# Single replacements in a minibinder against a thioredoxin family protein

The starting design is an 81-residue helical minibinder that rests mainly against the loops of its target, a thioredoxin family protein from Chloroflexota. All structures and binding effects described here are predicted by computation and have not been measured in a laboratory.

Target sequence: MDTVQVVQIVGAPVACADGVKDVWRDIAGMAQTQLQRRFGSRVRVEYFDLFDPDCPSLPSEARLPVVFVNGHLFSSGGKISIPAIRKHLEIGASPSALSTP

Starting binder sequence: GEEEFETEADLQRFLLQILYALRRNGPSFALAAAVRRLRRSRVSRARIREILEAYLRRAERKGNRRAVRFIRRLLRRLDAA

Co-folded model of the target and the binder:
Amino acid sequence: MDTVQVVQIVGAPVACADGVKDVWRDIAGMAQTQLQRRFGSRVRVEYFDLFDPDCPSLPSEARLPVVFVNGHLFSSGGKISIPAIRKHLEIGASPSALSTP
Amino acid sequence: GEEEFETEADLQRFLLQILYALRRNGPSFALAAAVRRLRRSRVSRARIREILEAYLRRAERKGNRRAVRFIRRLLRRLDAA
């Protein structure tokens, strides 16, 4: 059983004049494709919105979208940066990278 | 401030914050305040209903009983005089 890193992205559908848009789901899909291309099955990307029963608990001041990596808050608000998530996962995937800084 | 909604985006942001808060608090703490603020909105009552019904459909598909219950109560209260 390999250690799997989990990226959780929390967004919400946006009701617009012409229906409901889920722009954060599309970005989460791109993240899954790109991160799995780099890390294979050692990374899982999950998308939630506020209506999902399994949606992670959010900090009380969080701004959507929210990204958690391995259960820890990675970002809140703004754009989701797939390159930043990838770099973070590369550090977490290297057991020999022991230096604190 | 927080007492008025100038656009649909502001109204949706408020609704999402309320729905997010339901995860920590019971729905009754927010219901009356939400009704009062929605009634003051510049967004038409018909459009507010469309937005709430879109969120209701999503909550129903996700099986989120707490959100479904809250949104249905909100819709009912908005229809009352």

Binder helices 1 and 3 supply most of the contacts, joined by a loop and a little of helix 4. They meet two main stretches of the target, one from A12 to A17 and another from D49 to S60. Each variant makes one replacement in the parent sequence, the best design up to that point, and is compared with it.

## L16W

Binder L16, in helix 1, lies against target A12 and L50. With tryptophan here, the modelled interaction gets much stronger. W16 keeps those contacts and also reaches target V14, W24 and L64, so its broad ring probably fills a hydrophobic hollow that leucine only partly occupies. L16W enters the parent sequence.

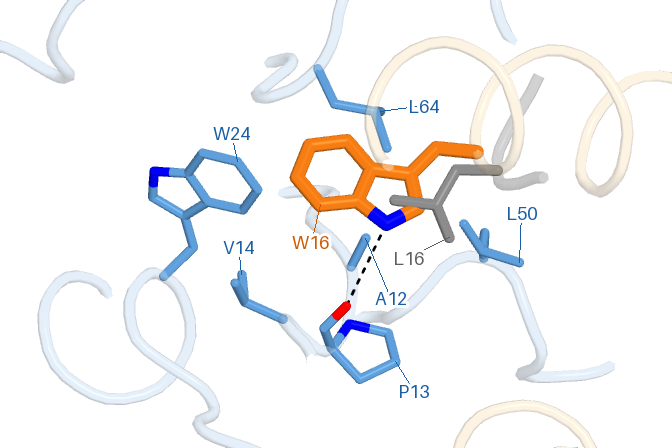
L16W beside target A12, V14, W24, L50 and L64, with the old side chain in gray, the new one in orange and target residues in blue. In every panel, a dashed line is a polar contact in that particular model; the text counts only contacts that most of the models share.

## N64I

Binder N64, in the loop after helix 3, touches target F51 and hydrogen-bonds to its backbone. The isoleucine variant ranks far lower, and the binder can no longer be placed reliably on the target. Isoleucine's side chain cannot form that bond, and its branching may also strain the loop. N64 stays.

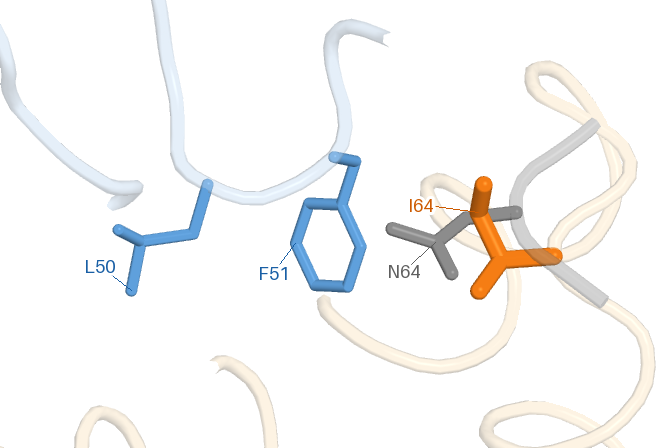
N64I with target L50 and F51.

## I51D

In helix 3, binder I51 rests against target A15. Replacement by aspartate is computed to be highly unfavorable, leaving the binding arrangement uncertain. A likely cause is the cost of burying a charge against alanine's methyl group. The parent keeps I51.

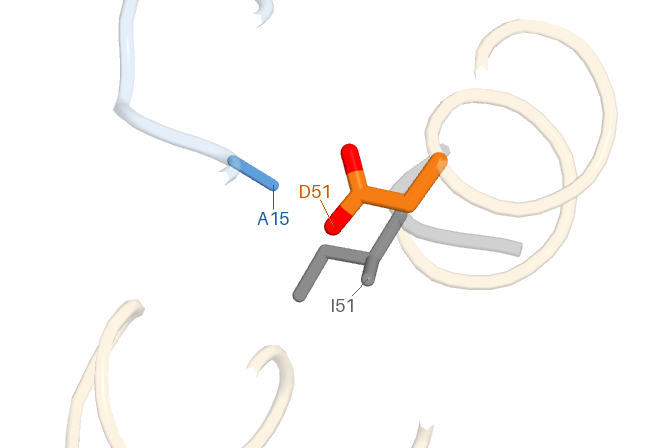
I51D with target A15.

## R47K

Binder R47, also in helix 3, donates a hydrogen bond to the backbone of target C16. The lysine variant ranks worse and is dropped. K47 only grazes target A17, which suggests that positive charge is not enough without the reach and bonding geometry of arginine.

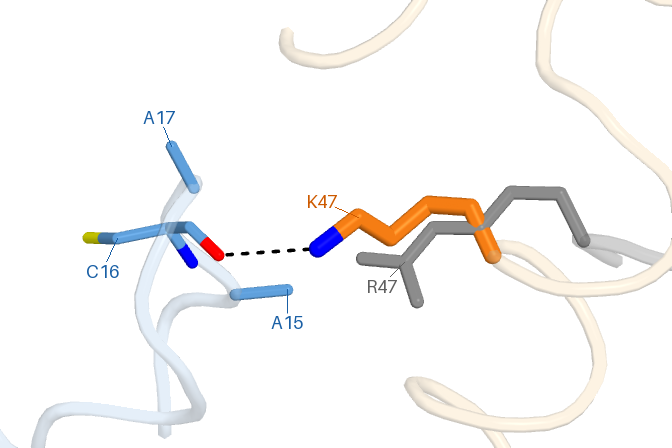
R47K with target A15, C16 and A17.

## Y20I

In the current parent, binder Y20 of helix 1 contacts target S57 and L58 and hydrogen-bonds to the backbones of P56 and L58. Isoleucine makes the modelled interaction stronger. The bonds disappear, but I20 nestles among target L50, L58 and L64, and binder L19 gains contact with L50. A compact hydrophobic side chain seems to suit this leucine cluster. Y20I joins L16W in the parent sequence.

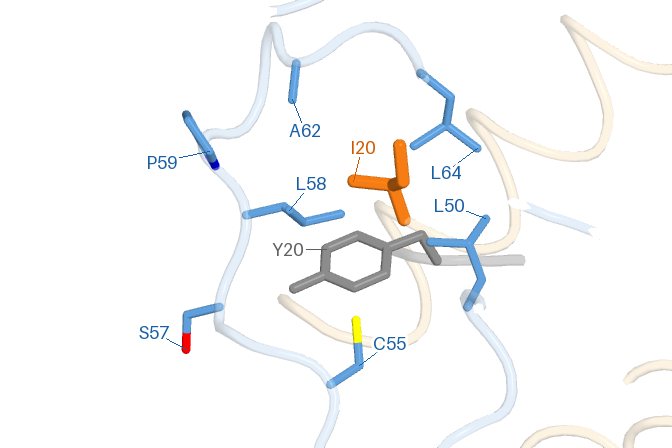
Y20I with target L50, S57, L58 and L64.

## Q12N

Binder Q12, in helix 1, lies against target A15 and hydrogen-bonds to its backbone. Shortened to asparagine, it gives a variant that ranks far worse. N12 retains the bond but loses the packing, while binder Y55 gains a bond to the target P13 backbone. Glutamine's extra methylene may allow bonding and close contact together, though this small difference hardly explains so large a drop. Q12 is retained.

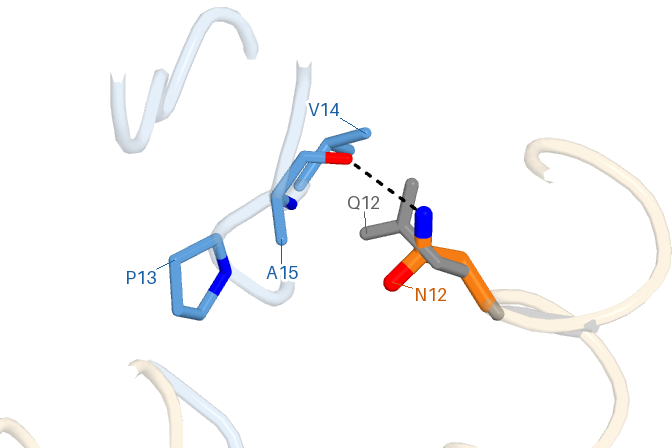
Q12N with target P13, V14 and A15.

## Y55F

Binder Y55, in helix 3, sits against target P13 and F51. Removing its hydroxyl to give phenylalanine weakens the modelled interaction, so tyrosine stays. F55 touches the same residues, and the contacts do not explain the loss. The hydroxyl does bond to the P13 backbone in some other variants, hinting at a polar role.

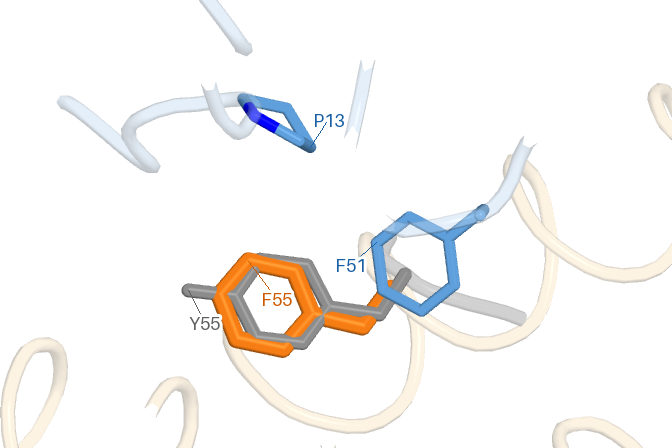
Y55F with target P13 and F51.

## Q12F

Here phenylalanine replaces binder Q12, which both touches target A15 and bonds to its backbone. The variant ranks lower and is set aside. F12 contacts target V14 and A15 but forms no hydrogen bond. Binder R47 shifts its backbone bond from target C16 to A15, and binder Y55 gains one to target P13. Together with Q12N, this suggests that the position needs both packing and bonding.

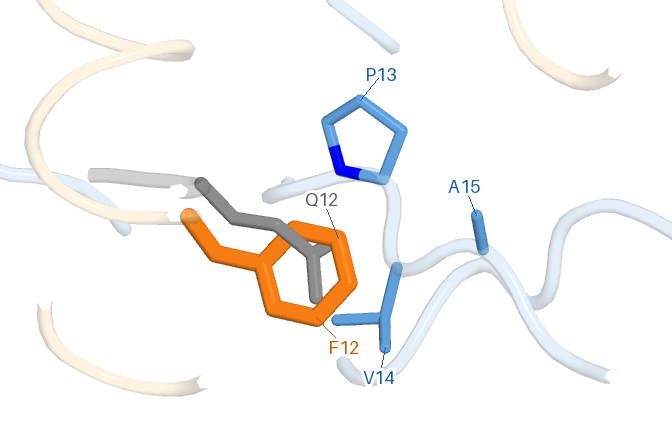
Q12F with target P13, V14 and A15.

## L19F

Binder L19, in helix 1, touches target L50 and F51. With phenylalanine, the ranking is essentially unchanged. F19 meets the same partners, so the larger ring apparently fits without adding anything useful. The parent retains leucine.

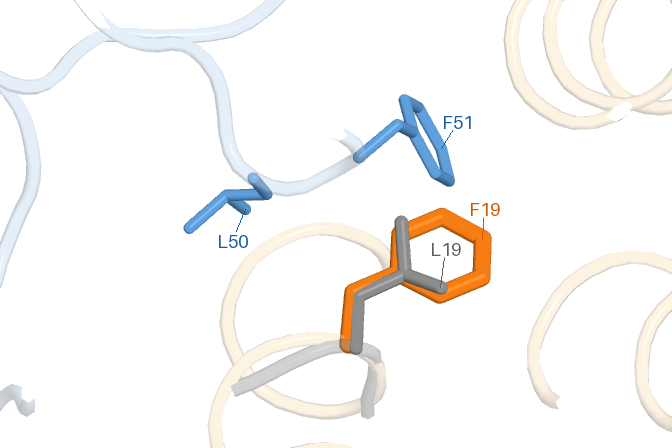
L19F with target L50 and F51.

## I20G

Binder I20 sits among target L50, L58 and L64. Changing it to glycine is computed to be unfavorable. G20 just brushes L50, and binder L19 loses its contact with that residue. The leucine cluster is probably left uncovered, and glycine may also loosen the helix. I20 remains.

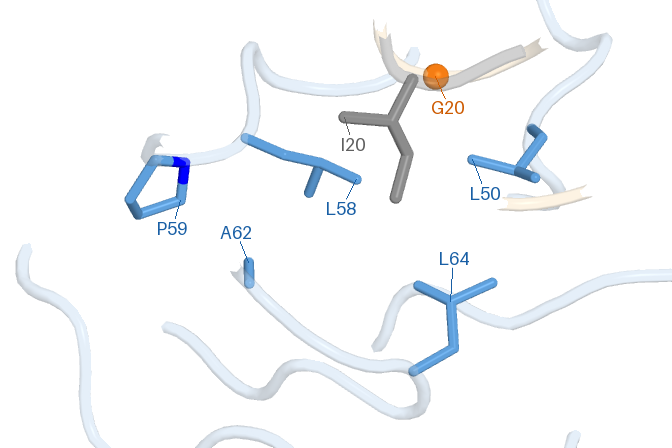
I20G with target L50, L58 and L64.

## Q17F

Binder Q17, in helix 1, hydrogen-bonds to the backbone of target A62. The phenylalanine variant ranks about level with the parent and is not adopted. F17 gives up the bond and only skims target S60, while binder R58 gains packing against target D49. The Q17 bond seems to contribute little, or its loss is offset.

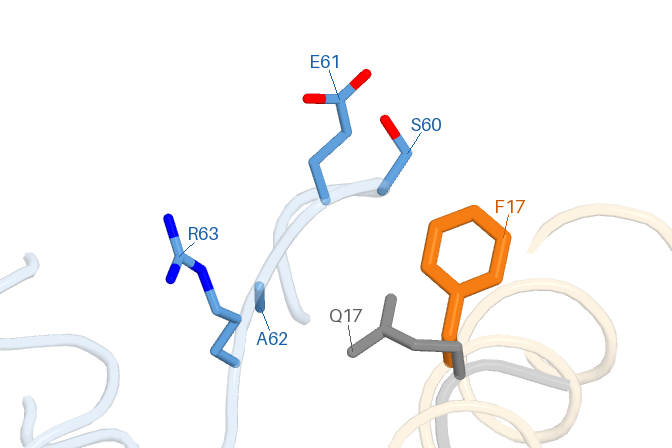
Q17F with target S60, E61, A62 and R63.

## R23E

From helix 1, binder R23 touches target C55 and hydrogen-bonds to the backbones of L50, D52 and C55. The modelled interaction gets weaker with glutamate, which makes no lasting contact with the target. Arginine can donate bonds to backbone carbonyls, whereas glutamate cannot and may be repelled by target D52. The parent keeps R23.

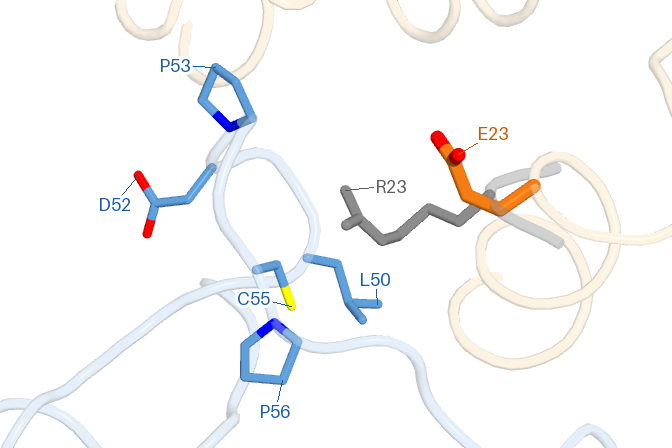
R23E with target L50, D52 and C55.

## R58A

Binder R58, in helix 3, contacts target P13 and F51 and forms salt bridges with D22 and D49, although it lies near the positive R25. The alanine variant ranks worse, so arginine stays. A58 touches only F51, and binder W16 loses contact with target L50. Binder K62 picks up a salt bridge to target D49, apparently too little to make up for the losses.

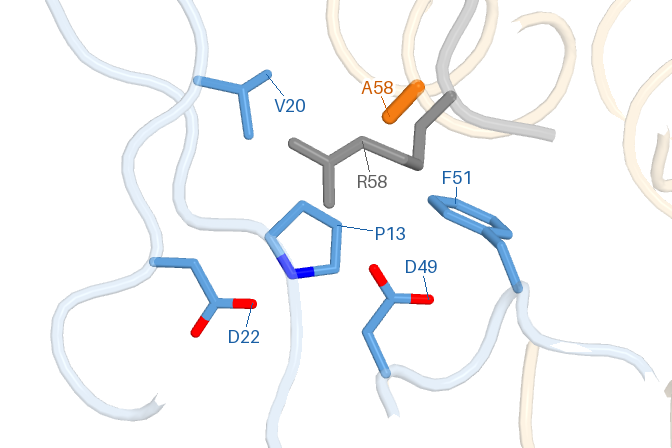
R58A with target P13, D22, D49 and F51.

## R47K in the W16, I20 parent

Lysine again replaces binder R47, the partner of the target C16 backbone, now with I20 present. This variant ranks lower and is discarded. K47 has no persistent target contact, supporting the inference that arginine's shape matters here.

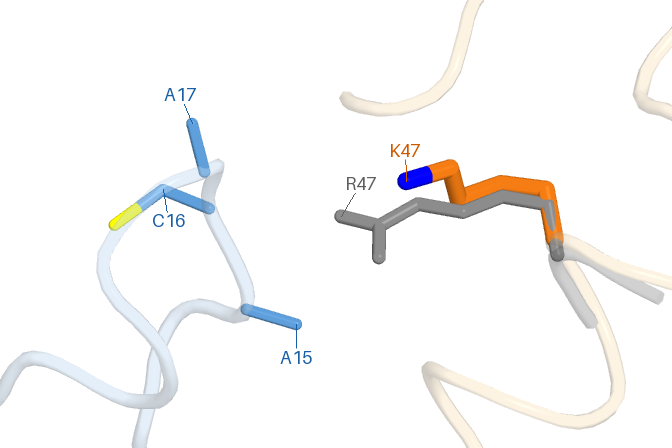
R47K with target A15, C16 and A17.

## R58E

Glutamate reverses the charge of binder R58, which bridges target D22 and D49. The change is computed to be unfavorable. E58 touches target V20 and F51 but places a negative charge near D49. Binder Q12, W16 and Y55 gain contacts along target P13 to A15, while binder R47 loses its bond to target C16. As with alanine, the missing salt bridges are a likely cause, and R58 is kept.

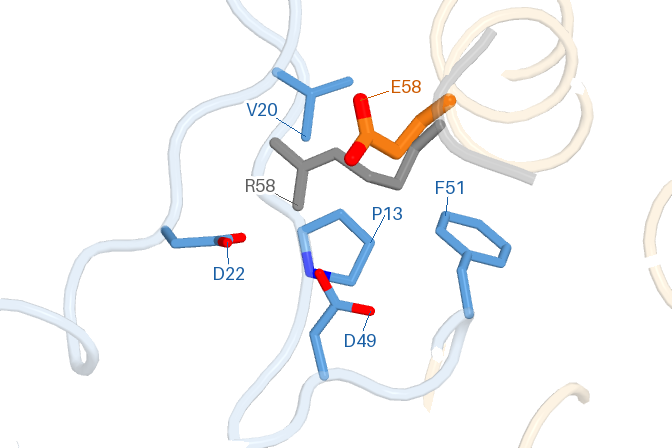
R58E with target V20, D22, D49 and F51.

## I20F

Phenylalanine replaces binder I20 at the cluster of target L50, L58 and L64. The modelled interaction weakens, and the parent is unchanged. F20 touches L50, S57 and L58 but misses L64. Binder L19 loses target L50, and binder R24 loses a bond to the target L58 backbone. Like tyrosine, this ring seems to fit less well than isoleucine.

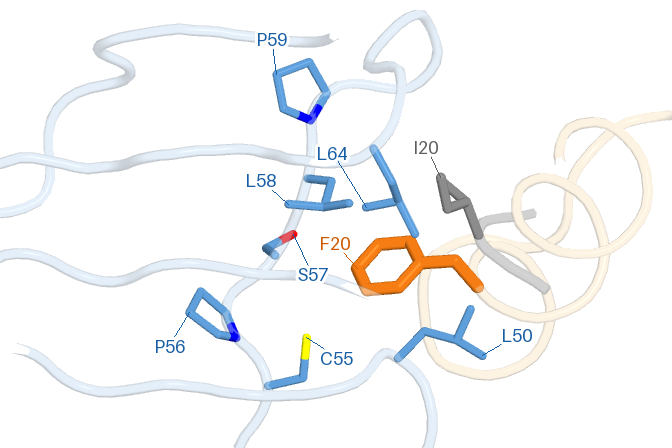
I20F with target L50, S57, L58 and L64.

## The resulting design

The best design carries L16W and Y20I. It ranks far higher than the starting design, and its interface is predicted with confidence.

Final binder sequence: GEEEFETEADLQRFLWQILIALRRNGPSFALAAAVRRLRRSRVSRARIREILEAYLRRAERKGNRRAVRFIRRLLRRLDAA

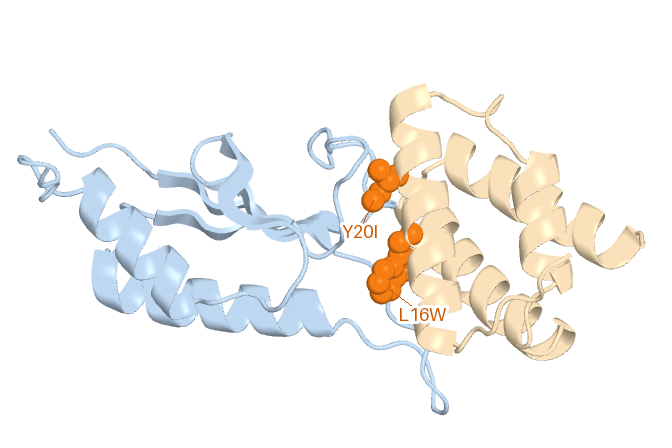
The whole final complex, with the target in pale blue, the binder in pale orange and the changed side chains as orange spheres.

## What the target wants from a binder

The predictions favor a closely fitted hydrophobic center around target L50 and L64, with tryptophan at binder position 16 and isoleucine at 20, where glycine and aromatic rings fare worse. Binder position 19 accepts leucine or phenylalanine. Target F51 gathers binder L19, Y55, R58, A59, K62, N64 and A67 around it, with tyrosine preferred to phenylalanine at 55. Target A15 is best met by nonpolar binder I51 and by Q12.

Around this center, the predictions favor side chains that bond to the target's exposed loop backbone, namely binder Q12, R23, R47 and N64, while Q17 appears replaceable. They also favor arginine at binder position 58, facing target D22 and D49. The changes to avoid are acidic residues at binder positions 23, 51 and 58, isoleucine at 64, and shortened side chains at 12, 47 and 58, even when the replacement looks chemically conservative.